Designing a nanobody against acetolactate synthase

The target is acetolactate synthase from Edaphobacter, possibly a single domain of it, an enzyme of branched-chain amino acid synthesis. The binding site is a β-sheet face and its neighboring loops, with a mixture of charged and nonpolar side chains.

Target sequence: MVWTYRITAVARPRLVMRLAQVYDQHLLEIDRMSIVRERDVTAVRIEVQCDEYLAHRIHAKLYRLTDIAHVELSNAQEGIVSEGDIPSPNAPSQFDPMTPQP

Starting nanobody, 120 residues: QVQLQESGGGLVQPGGSLRLSCAASGLTSSLYDASWYRQAPGKERELVATTFSAFGETQYADSVKGRFTISRDNAKNTVSLQMNSLKPEDTAVYYCNLKAVEGGRPYDYWGQGTQVTVSS

Predicted complex (target, then binder):
């Protein structure tokens, strides 16, 4: 099954290598990787082949990396498979306070 | 001070349409991801649609694919969700979410929510 990760992060030295290391630690080859860098932001798209269980484990690990603003997992057959069922370990909540910001 | 202002919710009959809008003010980053989430009473929040500023891509939940369209107007920092062929199952509070880098740090911005009710 082909999985696509879309990652938006703070641009830091070695960010792309740190992302790739997550897949390498699971013995996965990256089939495609695309990178856009602007000023202090880096966006990365990564495609791999693996089962759904492993895909969600990788998604959770990516969330725990420092400097990650957004990680979304999808596949071609189902679209967004979602971060919604996996708590965001690096974010304070799935949901900001209900009141307006001052 | 980033603020999100949502609009466009309301009551509509099944088969009808609504357009939600989310206007962001105070945002300085040009590279941000925008999403719509929804939550019905007693259910978990679910991701509905995302537009990525990089790569020109959008993604949809299977339950809304073909009926909903997310779009953005970068000149106005506005994100919209066009909802067509609405079903009672689409009844929920809809939340705008922006994930951005501001001042070298990642931030997760949320709107207050707008109610969408699909009922006969």
């Amino acid at each position: 099954m082909v999985w696509t990760y879309r990652i938006t992060a703070v641009a830091r030295p070695r960010l792309v290598m740190r992302l790739a290391q997550v897949y390498d630690q699971h013995l996965l080859e990256i089939d495609r990787m695309s990178i856009v860098r602007e000023r202090d932001v880096t966006a990365v798209r990564i495609e791999v082949q693996c089962d759904e269980y492993l895909a969600h484990r990788i998604h959770a690990k990516l969330y725990r990396l420092t400097d990650i603003a957004h990680v979304e997992l999808s596949n071609a057959q189902e679209g967004i498979v979602s971060e919604g069922d996996i708590p965001s370990p690096n974010a304070p909540s799935q949901f900001d306070p209900m009141t307006p910001q001052p | 001070q980033v603020q999100l202002q949502e609009s466009g919710g309301g009551l509509v009959q099944p088969g009808g349409s609504l357009r939600l809008s989310c206007a962001a003010s105070g945002l300085t980053s040009s590279l941000y991801d925008a999403s719509w989430y929804r939550q019905a009473p007693g259910k978990e929040r679910e991701l509905v649609a995302t537009t990525f500023s990089a790569f020109g891509e959008t993604q949809y939940a299977d339950s809304v694919k073909g009926r909903f369209t997310i779009s953005r107007d970068n000149a106005k920092n506005t994100v919209s969700l066009q909802m067509n062929s609405l079903k009672p199952e689409d009844t929920a509070v809809y939340y705008c979410n922006l994930k951005a880098v501001e001042g070298g740090r990642p931030y997760d911005y949320w709107g207050q929510g707008t109610q969408v009710t699909v009922s006969s």

Residues are numbered sequentially along each chain, not by an antibody scheme. All structures and binding outcomes here are computed predictions, and none has been measured. Each round mutates the best design so far, called the baseline, and is compared with it.

Round 1. The binder receives Thr28→Asn in CDR1 and Phe52→Ala in CDR2. Thr28 only grazes target Arg39, while Phe52 rests against target Arg6, His70 and Glu72. The calculation strongly disfavors the pair, and the baseline stays. No reliable binding geometry emerges. Losing the broad aromatic ring is the likelier cause, though the mutations are not separated.

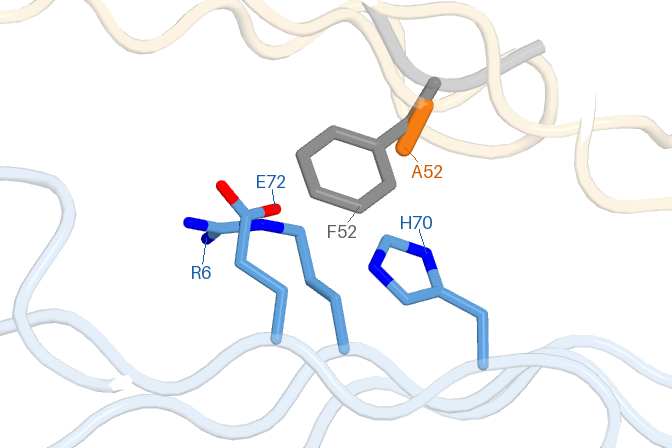
Phe52→Ala beside target Arg6, His70 and Glu72, with the old side chain gray, the new one orange and target residues blue. In every panel, a dashed line is a polar contact in that particular model; some don't hold up in repeat predictions, and the text doesn't count them.

Round 2. The mutations are Asp33→Thr in CDR1 and Glu57→Trp in CDR2. Asp33 hydrogen-bonds to target Thr8 and His70, and Glu57 forms salt bridges with target Arg6 and Arg45. The predicted effect is strongly negative, so neither is kept. Again the complex cannot be modelled with confidence. Each mutation removes a carboxylate from well-matched partners, and either could be responsible.

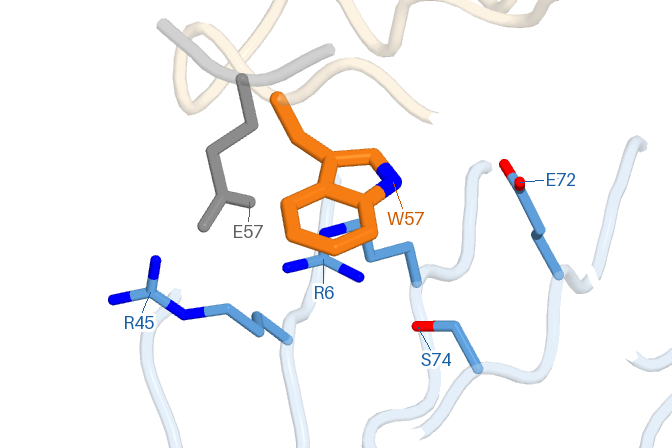
Glu57→Trp with target Arg6, Arg45, Glu72 and Ser74.

Round 3. Gln59→Ser alters a CDR2 residue lying against target Arg6 and Ile80. The variant ranks higher and becomes the baseline. Ser59 keeps the Ile80 contact and hydrogen-bonds to target Glu72, while binder Lys99 gains a salt bridge to target Asp85. The short side chain probably places its hydroxyl at a suitable distance from the Glu72 carboxylate.

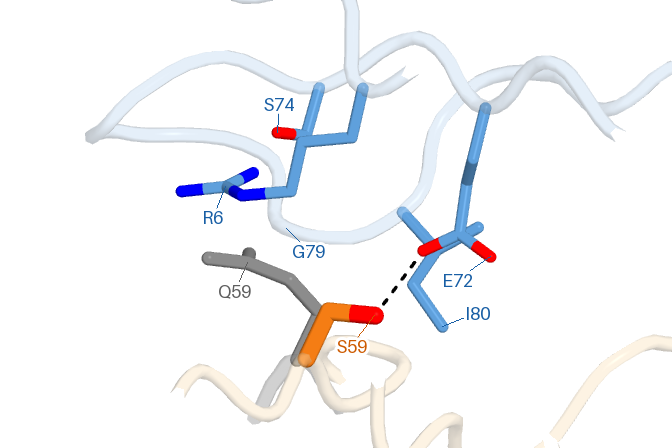
Gln59→Ser with target Arg6, Glu72 and Ile80.

Round 4. CDR3 takes Glu102→Ile and Asp108→Ser. Glu102 has no lasting contact with the target. Asp108 touches target Ile86 and Ser88, with a backbone hydrogen bond to the latter, and sits near the like-charged target Asp85. The calculation favors the pair, and both are carried forward. Neither new residue engages the target. The binder repositions, its Trp110 meets target Pro97, and its Lys99 loses the bridge to Asp85. Ending the close approach of like charges may help, but neither mutation can be credited alone.

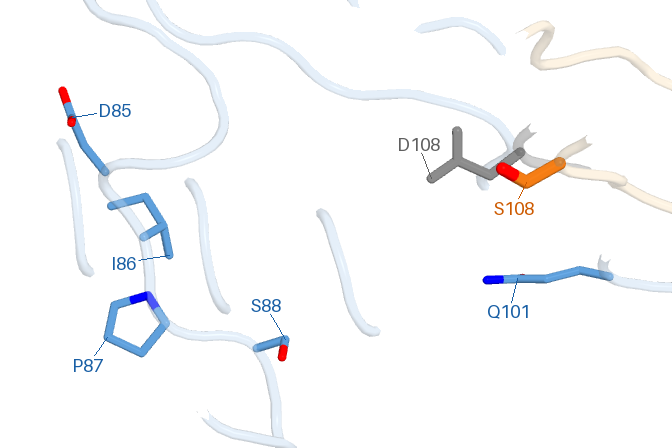
Asp108→Ser with target Asp85, Ile86 and Ser88.

Round 5. Ser59→Gln is combined with Val101→Ile in CDR3. Ser59 bonds to target Glu72 and touches Ile80, and Val101 nestles among target Val10, Asp40 and Val41. This design ranks much lower and is dropped. Gln59 returns to Arg6 without the Glu72 bond, and Ile101 reaches target Ala9 and Ala69 as the binder moves. Undoing round 3 plausibly accounts for some of the loss, and the extra bulk at 101 may add to it.

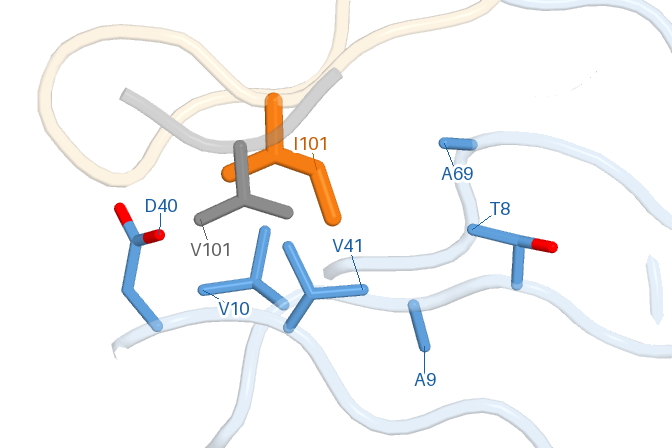
Val101→Ile with target Ala9, Val10, Val41 and Ala69.

Round 6. Thr50→Lys in CDR2 accompanies Val101→Tyr. Thr50 hydrogen-bonds to target Glu72, and Val101 occupies the patch at target Val10 and Val41. The calculation heavily disfavors the pair, leaving the baseline in place. Lys50 forms salt bridges with target Glu72 and Glu83, but Tyr101 leaves Val10 for target Thr8, Ala69 and His70, and binder Asp33 loses its hydrogen bonds. The larger side chains seem to displace the binder, at a cost the salt bridges do not repay.

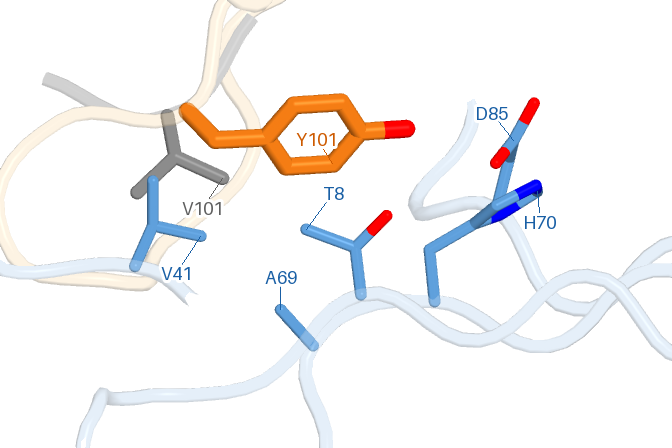
Val101→Tyr with target Thr8, Val41, Ala69 and His70, the old binder superimposed on the new pose.

Round 7. Phe52→Asp replaces the ring that covers target Arg6, His70 and Glu72. The predicted effect is large and negative, and Phe52 is retained. No dependable pose is found. This single mutation shows that the position matters: aspartate offers little packing surface and would probably bring a negative charge near Glu72.

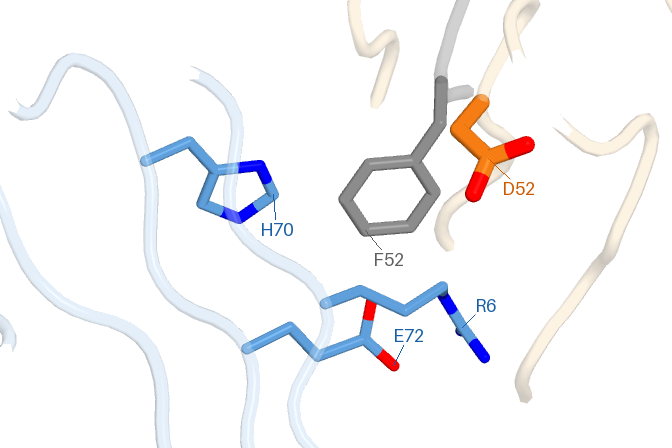
Phe52→Asp with target Arg6, His70 and Glu72.

Round 8. Leu31→Tyr in CDR1 is paired with Gly103→Ser in CDR3. Leu31 contacts target Glu38, Arg39 and Val41, while Gly103 merely brushes target Asp40. The ranking is essentially unchanged, and so the baseline stands. Tyr31 keeps Glu38 and Val41, and Ser103 remains marginal. As the binder adjusts, its Tyr60 gains a backbone hydrogen bond with target Ile80 and its Lys99 leaves target Ala69, so gains and losses may cancel.

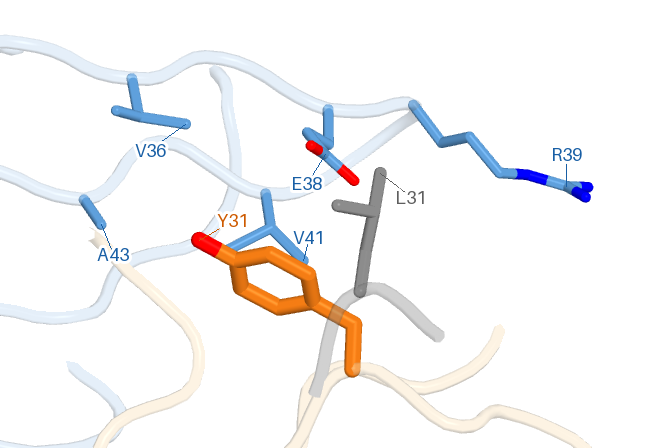
Leu31→Tyr with target Glu38, Arg39 and Val41.

Round 9. The mutations are Phe52→Ser and, in CDR3, Gly104→Met. Phe52 lies over target Arg6, His70 and Glu72, and the Gly104 backbone hydrogen-bonds to target Arg12 and Asp40. The variant ranks far below the baseline and is discarded. Met104 keeps the Arg12 bond and adds packing at target Val10, but Ser52 holds nothing, and binder Thr50 loses its bond to Glu72. Given round 7, the missing ring is the likely cause.

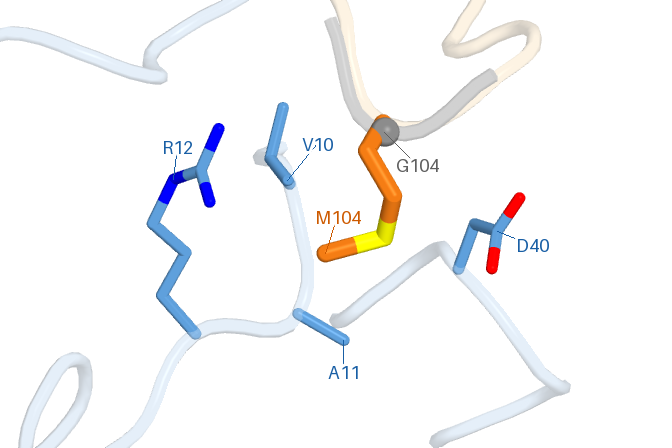
Gly104→Met with target Val10, Arg12 and Asp40.

Round 10. Tyr109→Phe removes a hydroxyl from a CDR3 residue that skims target Pro100 and Gln101. The calculation is indifferent, and Tyr109 stays. Phe109 makes no persistent contact, which suggests that the hydroxyl contributes little.

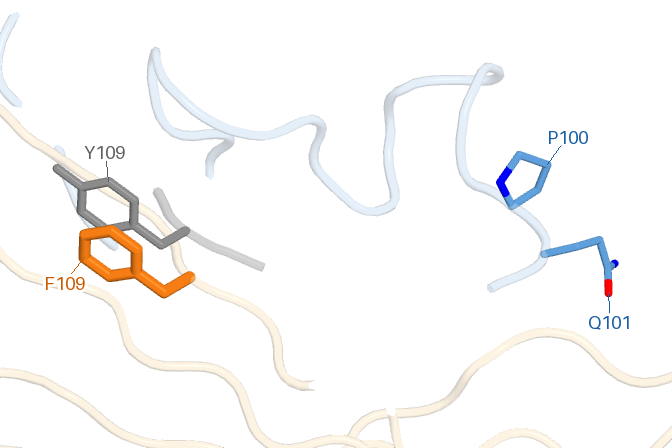
Tyr109→Phe with target Pro100 and Gln101.

Round 11. Phe52→Tyr comes with Ser108→Pro. Phe52 spans target Arg6, His70 and Glu72, whereas Ser108 has no regular partner. The predicted effect is strongly negative, and both are set aside. Tyr52 still covers Arg6 and His70 and now hydrogen-bonds to Glu72, but binder Leu47 and Thr50 lose their hold on that glutamate. The hydroxyl may disturb this arrangement, or Pro108, itself out of contact, may distort CDR3.

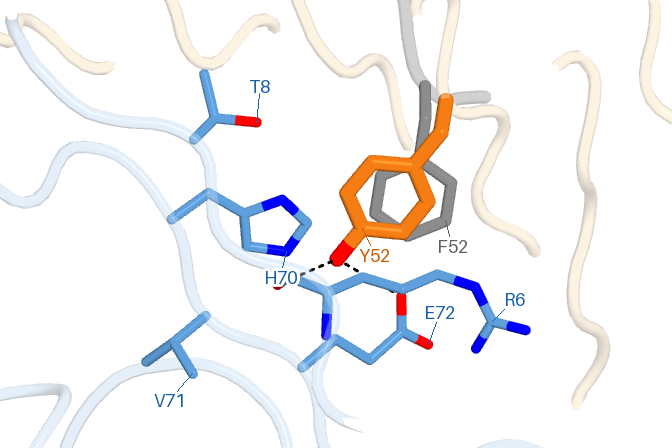
Phe52→Tyr with target Arg6, His70 and Glu72.

Round 12. Leu31→Phe enlarges the residue beside target Glu38, Arg39 and Val41. The design ranks lower, so leucine remains. Phe31 disengages, binder Tyr32 takes over at Val41, and binder Lys99, Pro106 and Trp110 each give up some contact. Size alone is a poor explanation, since tyrosine was accommodated in round 8, albeit alongside another mutation.

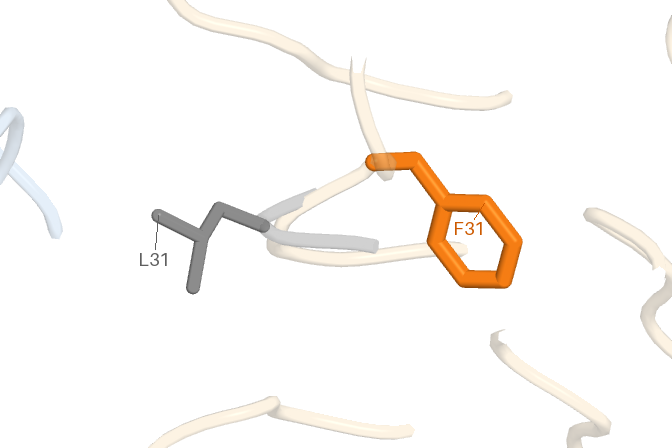
Leu31→Phe, the old binder superimposed on the new pose, with no target residue near enough to draw.

Round 13. CDR3 receives Val101→Gly and Ser108→Tyr. Val101 sits against target Val10, Asp40 and Val41, and Ser108 is free of the target. The calculation disfavors this design by a wide margin, and it is not kept. Gly101 hardly reaches the valine's former partners, while Tyr108 finds target Ala69 in an altered pose. Emptying the nonpolar patch is a plausible cost, though the tyrosine may share the blame.

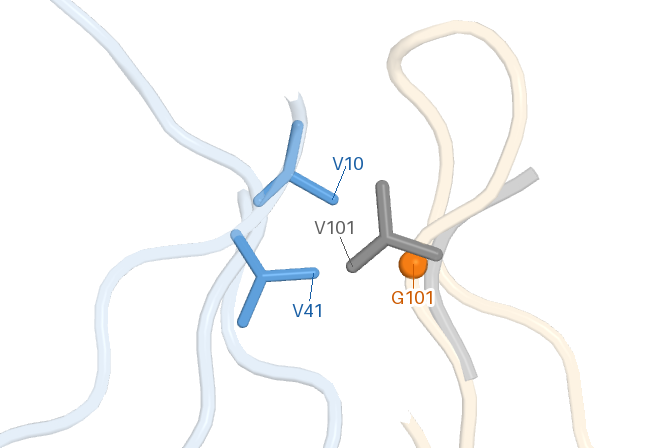
Val101→Gly with target Val10 and Val41, the old binder superimposed on the new pose.

Round 14. Asp33→Asn is tested with Val101→Ile. Asp33 bonds to target Thr8 and His70, and Val101 meets target Val10, Asp40 and Val41. The result ranks much lower, and the baseline holds. Asn33 keeps Thr8 but loses His70, and Ile101 adds target Ala9 as the binder shifts. The neutral amide may be a poorer partner for histidine, but isoleucine also appeared in round 5, so the cause is unresolved.

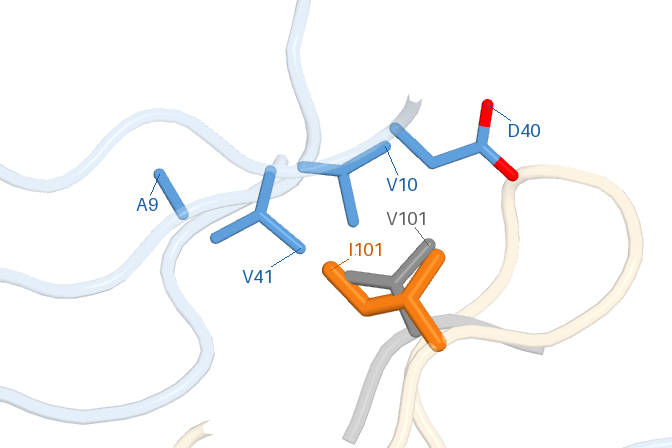
Val101→Ile with target Ala9, Val10, Asp40 and Val41, the old binder superimposed on the new pose.

Round 15. Phe55→Leu in CDR2 joins Tyr107→Arg in CDR3. Phe55 lies on target Ser34, Val36, Ala43 and Arg45, and Tyr107 touches target Gln101. The predicted effect is positive, and this design becomes the baseline. With the binder reseated, Leu55 contacts target Arg6, Ala43, Val44 and Arg45, while Arg107 has no stable partner. An aliphatic side chain may fit better between the arginine stems, although its contribution is not isolated.

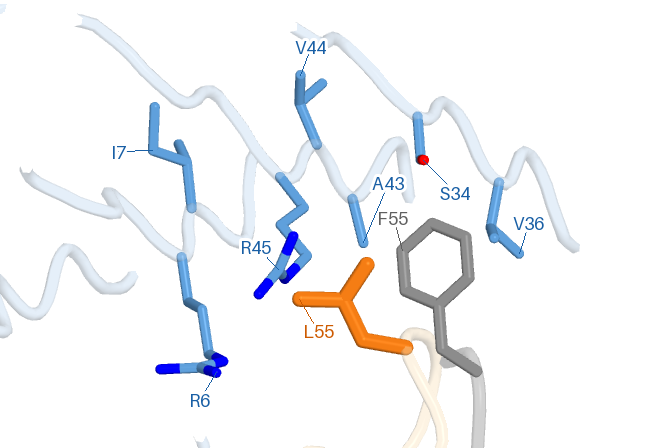
Phe55→Leu with target Arg6, Val36, Ala43, Val44 and Arg45.

Round 16. The mutations are Leu55→Ile and Ser108→Glu. Leu55 touches target Arg6, Ala43, Val44 and Arg45, and Ser108 has no consistent contact. The variant ranks about level with the baseline, which is retained. Ile55 keeps only Arg6 and Ala43, apparently enough here. Glu108 stays clear of the target, suggesting that negative charge is tolerable at this position when it is not held near target Asp85.

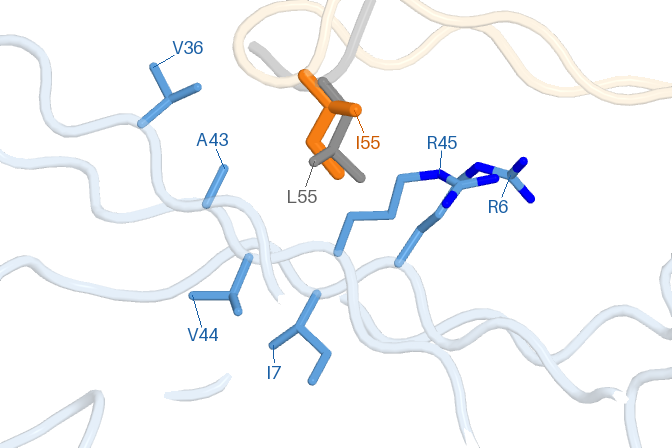
Leu55→Ile with target Arg6, Ala43, Val44 and Arg45.

The best design is that of round 15, carrying Phe55→Leu, Gln59→Ser, Glu102→Ile, Tyr107→Arg and Asp108→Ser. It ranks far above the starting nanobody, and its interface is predicted with confidence.

Final sequence: QVQLQESGGGLVQPGGSLRLSCAASGLTSSLYDASWYRQAPGKERELVATTFSALGETSYADSVKGRFTISRDNAKNTVSLQMNSLKPEDTAVYYCNLKAVIGGRPRSYWGQGTQVTVSS

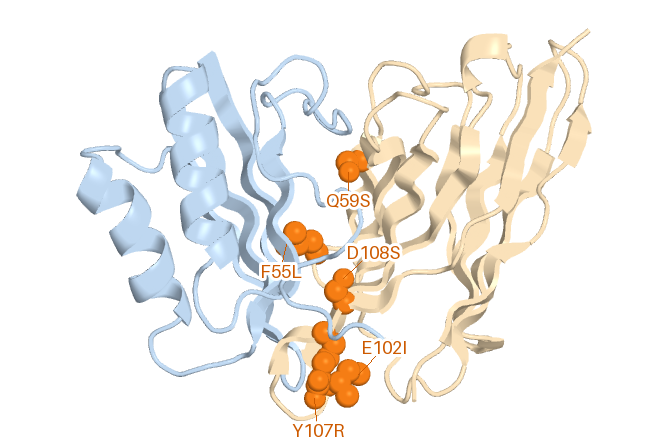
The final complex, with the target pale blue, the binder pale orange and side chains that differ from the start as orange spheres.

Against this target, the predictions favor a binder with phenylalanine at 52 over target Arg6, His70 and Glu72, and short hydroxyl side chains at 50 and 59 bonding to Glu72. The best design also keeps Asp33 for target Thr8 and His70, and Glu57 for target Arg6 and Arg45, though neither was tested alone. Modestly sized nonpolar residues suit the surrounding patches: leucine at 31 by target Val41, leucine or isoleucine at 55 by target Ala43, and valine at 101 by target Val10 and Val41. Binder Pro106 adds packing around target Ile68, and the Gly104 backbone bonds to target Arg12.

The predictions argue against small or acidic residues at 52, phenylalanine at 31 and glutamine at 59. More tentatively, they discourage resizing Val101 or holding an acid close to target Asp85. New salt bridges or hydrogen bonds are not favored when they come at the expense of the existing contacts around target His70 and Glu72.